Substitutions in a nanobody modelled against a PepSY domain-containing protein

The target is a PepSY domain-containing protein from Betaproteobacteria.

Target sequence: MHTTLRLISALLLLSAAGAATAGPTCTNEPESQWIPEAEMTKRFQALGYKDDVKKLHVSKGKCWEIYGTDKQGRKVEVYFHPITGAIAEENVKN

Starting nanobody sequence: EVQLLESGGGEVQPGGSLRLSCAASGSTISGYVLSWYRQAPGKQREWVSTIDEGDFTLYAESVKGRFTISRDNAKNTLYLQMSSLRAEDTAVYYCARIELNLSPPLLARVYWGQGTLVTVKP

This is the structural model for those sequences.
């Protein structure tokens, strides 16, 4: 009776879960009620972030997730609330 | 508890204008995010425009250049000036006062008006 398969399966199952990490929870409203991508980009720029946003993304918590550069030149990941336009979370990257 | 009452809807010809009002009572609109939404027959409610706490304005692409959102905090009233109206603008229009929940999760709490009907005749 060979049990080597079970050891590999247990370790591989732990590593397989790692898609995206959930950010903040923003809304349960349908996307038709959201401030849309183009307007969120406008708001991002108006708040003083630099215009190097490559892609705006709907996060797992249903926020607009935008990458860019802050006023100090730091790379940032910003989550906007799609209903209010408020910053729900900001993360400075290296 | 805030109560919102829309007015100014009605029938209009294509190319016409209407001004919608949203009178708030029971609480102030000052310092809040305010929005207009609309719902056409058989469709989901959709975002039209937002004015934030600092009077920064945002517009749906379909209404940009034709609609203007504004507020008068002294009269506790939100406005939507609509011009160059089209048949596809026919909908019930809702105002909303939106507050962000300060405790996680940071979900918005939305106070809705009852709606006002705008009909643009074909």
């Amino acid at each position: 009776m060979h049990t080597t398969l079970r050891l590999i399966s247990a370790l591989l199952l732990l590593s397989a879960a790692g898609a995206a990490t959930a950010g903040p929870t923003c809304t349960n409203e349908p996307e038709s009620q959201w401030i849309p991508e183009a307007e969120m980009t406008k708001r991002f720029q108006a708040l003083g972030y630099k215009d190097d946003v490559k892609k705006l993304h709907v996060s797992k918590g249903k926020c607009w997730e935008i990458y860019g550069t802050d006023k100090q030149g730091r790379k940032v990941e910003v989550y906007f609330h799609p209903i209010t336009g408020a910053i729900a979370e900001e993360n400075v990257k290296n | 508890e805030v109560q919102l009452l829309e007015s100014g809807g009605g029938e209009v010809q294509p190319g016409g204008s209407l001004r919608l009002s949203c009178a708030a009572s029971g609480s102030t609109i000052s310092g809040y995010v305010l929005s207009w939404y609309r719902q056409a027959p058989g469709k989901q409610r959709e975002w039209v425009s937002t004015i934030d706490e600092g009077d920064f304005t945002l517009y749906a692409e379909s209404v940009k250049g034709r609609f203007t959102i504004s507020r008068d905090n002294a009269k506790n009233t939100l406005y939507l000036q609509m011009s160059s109206l089209r048949a596809e603008d026919t909908a019930v229009y809702y105002c909303a006062r939106i507050e962000l929940n300060l405790s996680p999760p940071l979900l918005a709490r939305v106070y809705w008006g009852q709606g006002t009907l705008v009909t643009v005749k074909p």

All structures and outcomes described here are computational predictions, and none has been confirmed by experiment.

(1) As long as Pro105→Leu + Ala108→Asn is included, the binder is predicted to underperform the starting design, which remains the incumbent. In the binder's CDR3 loop, Pro105 rests on target Thr25, while Ala108 touches target Ile83 and hydrogen-bonds through its backbone to target His81. The variant cannot be placed reliably, and neither substitution can be singled out.

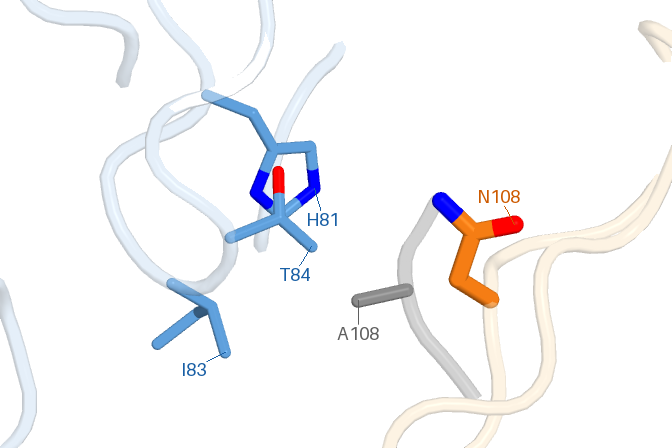
Ala108→Asn, with the old side chain in gray, the new one in orange, and target His81, Ile83 and Thr84 in blue. Only one of the repeated predictions is pictured each time, with dashes for its possible hydrogen bonds; the text counts only contacts that most of the models share.

(2) Adding Val33→Ile + Ala108→Trp should leave predicted binding about the same, so neither is kept. Either CDR1 side chain at position 33 meets target Thr84. Trp108 hydrogen-bonds to the target's His81 and Cys26 backbone, but binder Ile98 and Leu100 lose their packing, which may cancel the benefit.

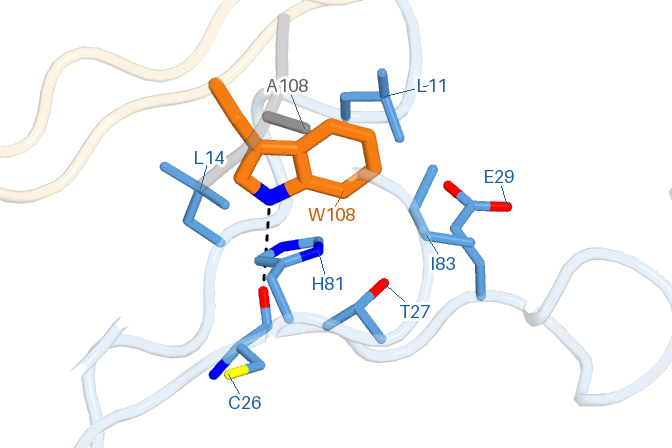
Ala108→Trp among target residues including Cys26, His81 and Ile83.

(3) When Ile98→Phe is introduced into the incumbent, predicted binding improves, and the substitution is carried forward. Isoleucine at this CDR3 position contacts target Ile83, whereas phenylalanine also reaches target Thr84. The broader ring probably buries more of this target loop.

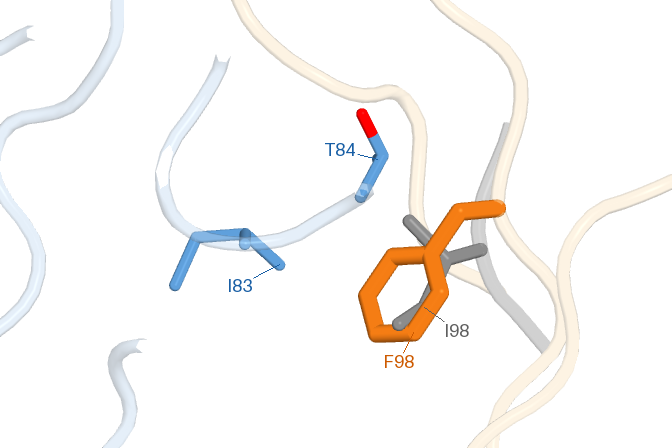
Ile98→Phe beside target Ile83 and Thr84.

(4) For Phe56→Asn, the predicted consequence for complex formation is a large loss. Binder Phe56, in CDR2, lies against Lys42, Arg43 and Ala46 of a target helix, and the variant has no dependable pose. A small amide presumably cannot cover the alanine and the aliphatic stems of the basic residues as the ring does.

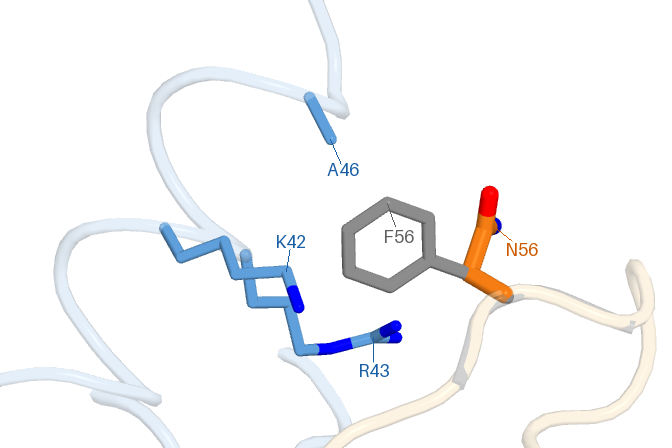
Phe56→Asn with target Lys42, Arg43 and Ala46.

(5) When Phe56→Trp is modelled, the complex is destabilized, so phenylalanine stays. Tryptophan retains only the contact with target Ala46. Nearby, binder Leu58 leaves target Ile35, and binder Tyr59 loses its hydrogen bond to target Glu39. The larger ring seems to unseat the neighbouring residues, suggesting that shape matters as well as aromaticity.

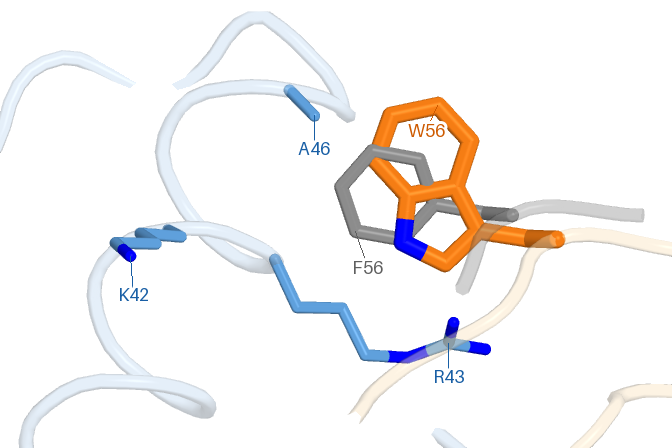
Phe56→Trp with target Lys42, Arg43 and Ala46.

(6) With Phe56→Trp + Tyr59→Asn included, the binder is expected to fall far short of the incumbent. No reliable complex emerges. The drop exceeds that for Trp56 alone, implicating Asn59 in this combination. Binder Tyr59 bonds to target Glu39 through its backbone, however, so the contacts do not explain why its side chain matters.

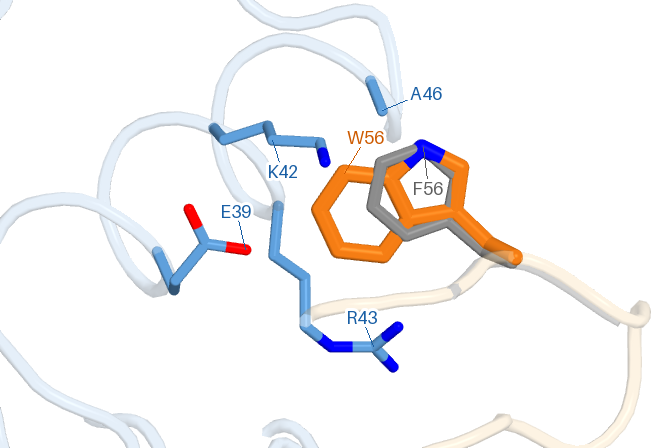
Phe56→Trp with target Glu39, Lys42, Arg43 and Ala46.

(7) Adding Ser35→Tyr + Phe98→Thr should make predicted binding much weaker, and the pair is dropped. Threonine removes the ring that covers target Ile83 and Thr84, while tyrosine adds bulk at a CDR1 position with no persistent target contact. Either could account for the variant's uncertain placement.

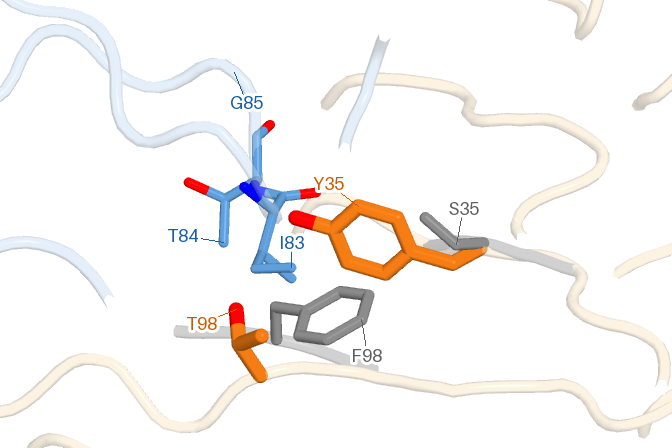
Ser35→Tyr + Phe98→Thr with target Ile83, Thr84 and Gly85.

(8) When Ser35→Met is introduced alone, predicted binding is greatly weakened, with no trustworthy pose. Lost contacts cannot explain this, since the serine makes no steady ones. The position may have room only for a small side chain, which would also fit the result with tyrosine. Serine is retained.

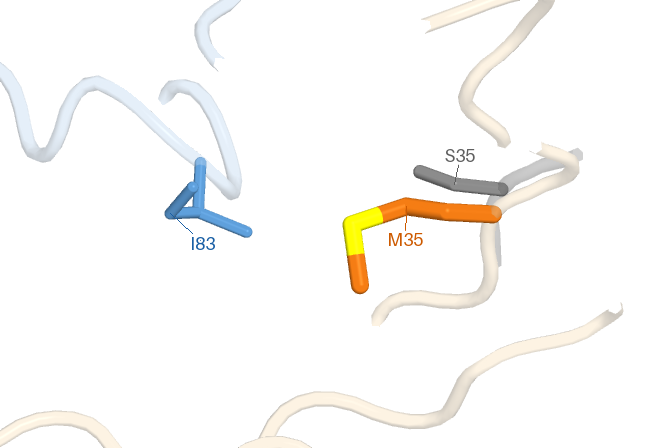
Ser35→Met with target Ile83.

(9) The computed consequence of Leu58→Arg + Leu106→Tyr is a large loss, and both are discarded. Binder Leu58 sits against target Ile35, Glu39 and Arg43, while binder Leu106 touches target Ala88 and shares a backbone hydrogen bond with target Thr25. Arginine may be ill suited to the nonpolar contact at position 58, but the variant's pose is unresolved and the two effects cannot be separated.

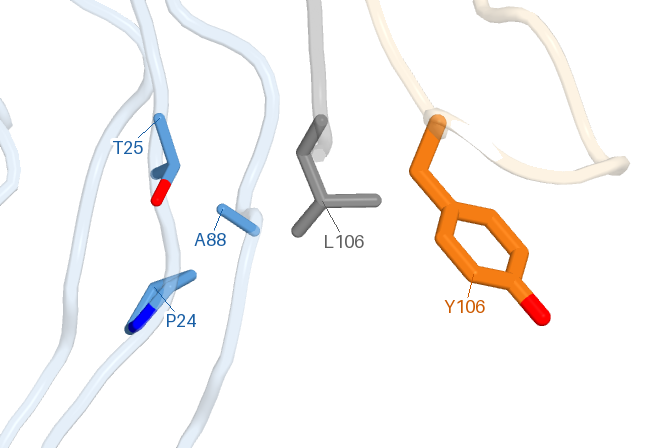
Leu106→Tyr with target Pro24, Thr25 and Ala88.

(10) When Asp52→Leu + Leu106→Met is modelled, the complex is stabilized, and this design becomes the incumbent. In CDR2, Leu52 exchanges a salt bridge with target Arg43 for packing against that arginine and target Gly85. Met106 loses the backbone bond and only grazes target Thr25, Cys26 and His81. Nonpolar burial at position 52 is a plausible source of the gain, although neither substitution is tested alone.

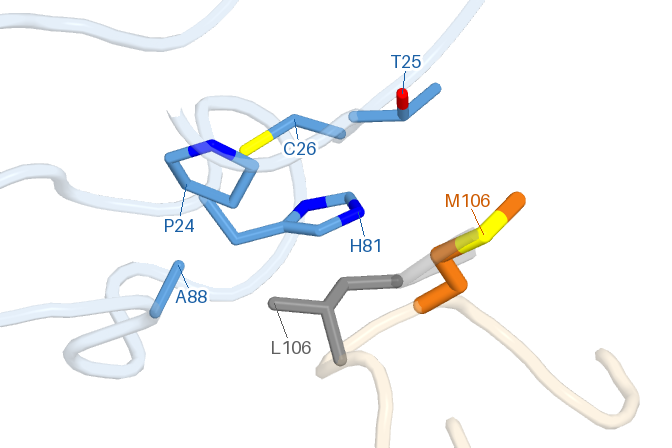
Leu106→Met among target residues including Thr25, Cys26, His81 and Ala88.

(11) As long as it carries Leu52→Tyr + Leu58→His, the binder is predicted to perform far below the incumbent. The leucines cover target Arg43 and Gly85, and target Ile35, Glu39 and Lys42, respectively. Rigid, more polar rings may fit these surfaces poorly, though no convincing pose is available to show it. Both leucines stay.

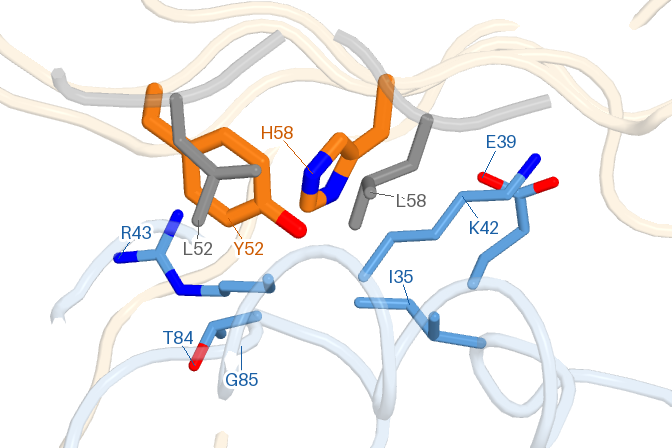
Leu52→Tyr + Leu58→His with target Ile35, Glu39, Lys42, Arg43, Thr84 and Gly85.

(12) Adding Leu107→Asn + Val110→Phe should make predicted binding tighter, and both are carried forward. Asn107 gives up the leucine's packing on target His81 and merely brushes it and target Cys26. Phe110 reaches target Glu29 and Ile83, whereas valine has no lasting contact. This new CDR3 packing may drive the gain, but its share is not isolated.

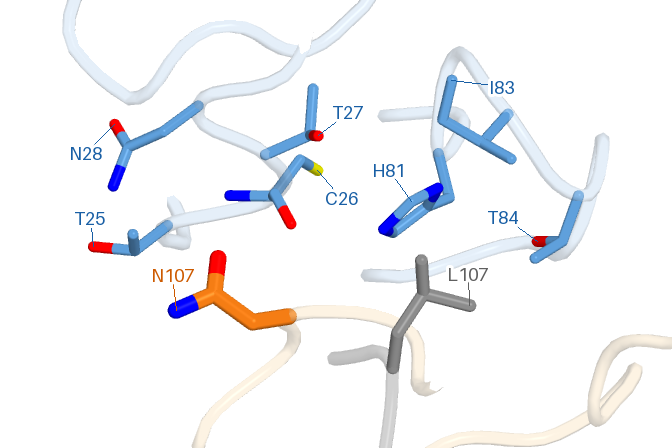
Leu107→Asn among target residues including Cys26, His81 and Ile83.

(13) When Leu58→Asn + Ala108→Thr is introduced into the incumbent, predicted binding weakens sharply, the pose becomes uncertain, and the pair is rejected. Binder Ala108 now only skims target Cys26, His81 and Thr84, whereas binder Leu58 lies against target Ile35, Glu39 and Lys42. Losing the leucine seems the likelier cause, though crowding by threonine remains possible.

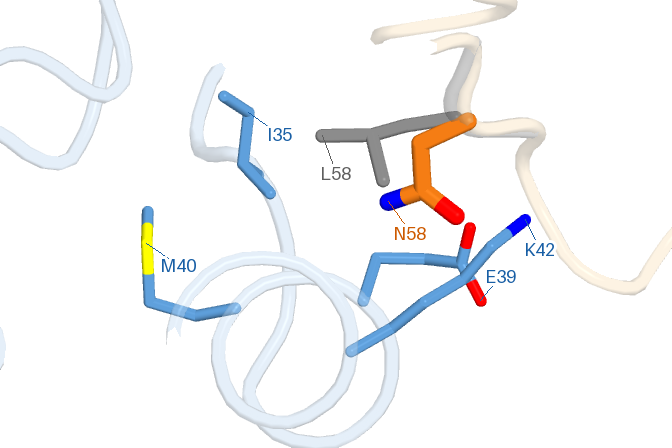
Leu58→Asn with target Ile35, Glu39, Met40 and Lys42.

(14) For Tyr59→His + Leu100→Ile, the predicted effect on complex formation is negligible, and the incumbent stands. His59 preserves the backbone hydrogen bond to target Glu39. Binder position 100 shifts its packing from target Ala86 to target His81 and Thr84, apparently an even trade.

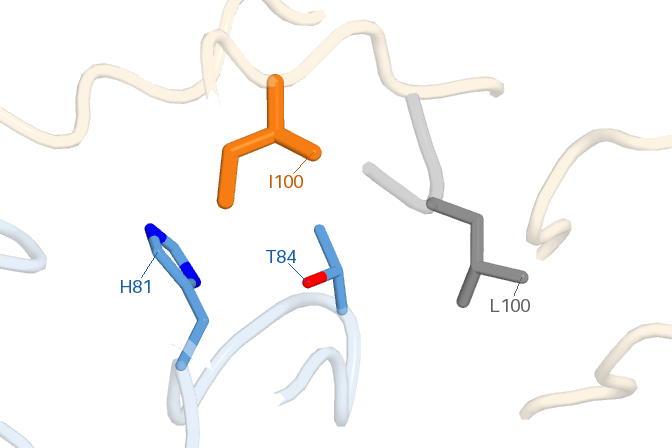
Leu100→Ile with target His81 and Thr84.

(15) When Leu52→Glu + Asn107→Lys is modelled, the complex is strongly destabilized and has no well-defined pose, so neither is adopted. Glutamate replaces the nonpolar side chain against target Arg43 and Gly85, and lysine adds charge near target His81. Any attraction to the arginine appears insufficient to offset the pair's cost.

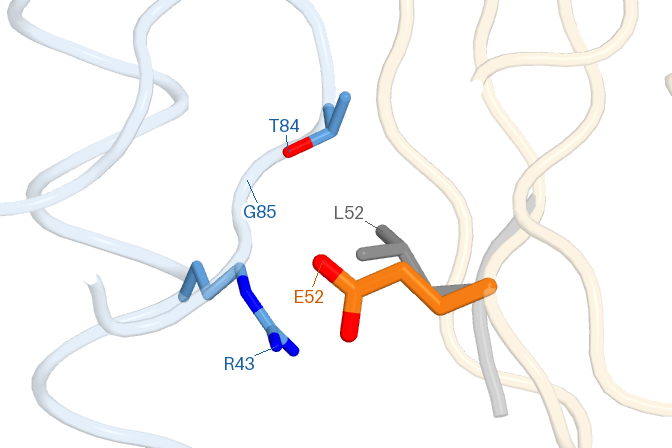
Leu52→Glu with target Arg43, Thr84 and Gly85.

(16) Adding Thr57→Ala + Tyr59→Ile should make little difference to predicted binding, and the incumbent is unchanged. Ile59 keeps the backbone bond to target Glu39. Target Lys42 loses its hydrogen bond to the binder backbone at position 57 and its packing with binder Leu58, so these contacts appear dispensable here.

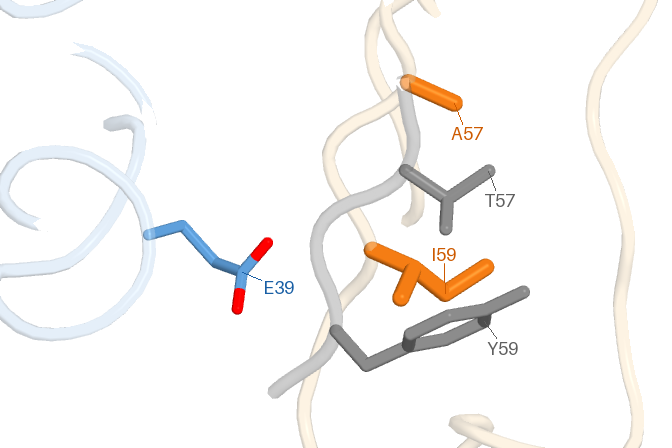
Thr57→Ala + Tyr59→Ile with target Glu39.

(17) When Glu53→Arg is introduced, predicted binding is weakened, and glutamate is kept. Binder Glu53, in CDR2, forms a salt bridge with target Arg43, whereas arginine finds no stable partner. The charge reversal probably replaces attraction with repulsion.

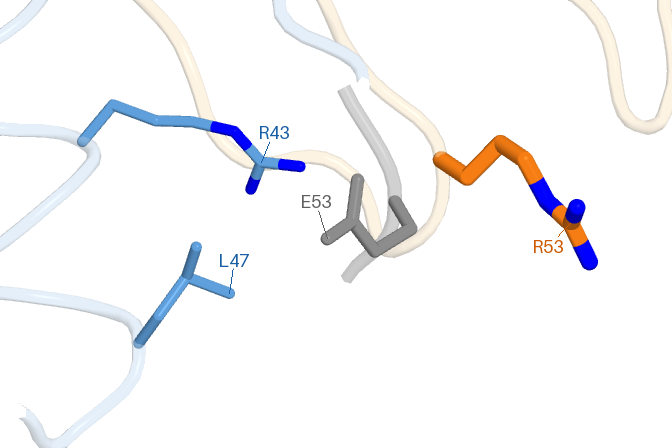
Glu53→Arg with target Arg43 and Leu47.

The best overall is design 12, which carries Asp52→Leu + Ile98→Phe + Leu106→Met + Leu107→Asn + Val110→Phe. It is predicted to bind far better than the starting nanobody, and its interface is modelled with moderate confidence.

Final sequence: EVQLLESGGGEVQPGGSLRLSCAASGSTISGYVLSWYRQAPGKQREWVSTILEGDFTLYAESVKGRFTISRDNAKNTLYLQMSSLRAEDTAVYYCARFELNLSPPMNARFYWGQGTLVTVKP

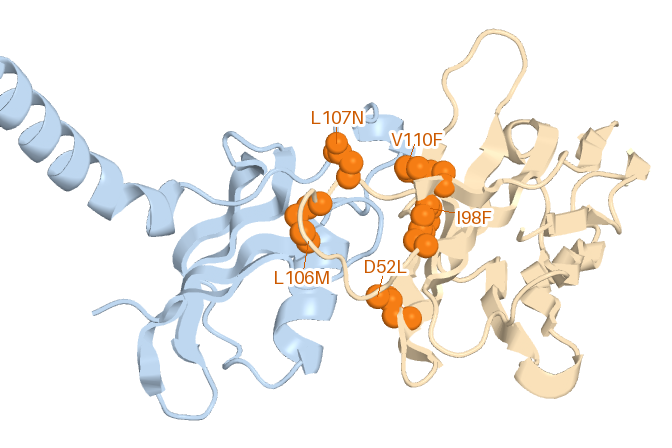
The final complex, with the target in pale blue, the binder in pale orange and the substituted side chains as orange spheres.

The predictions favor nonpolar coverage of two parts of this target. Along the target helix that includes Glu39 to Ala46, the binder does best with Leu52, Phe56 and Leu58, while its Glu53 complements the charge of target Arg43. At the target loop around Ile83 and Thr84, the predictions favor phenylalanine at binder position 98 and, on evidence from a paired substitution, at 110. Binder Val33, Leu100 and Met106 complete this patch. The framework residues Tyr37, Arg45, Trp47 and Lys64 engage the target between Ser32 and Glu39, but are never varied.

Binder position 59 contributes through its backbone and tolerates histidine or isoleucine, though apparently not asparagine. The predictions disfavor a larger side chain at 35, a positive charge at 53, and either asparagine or tryptophan at 56. Replacing the leucine at 52 or 58 with a polar or charged residue also appears best avoided, although these substitutions are only ever modelled in pairs.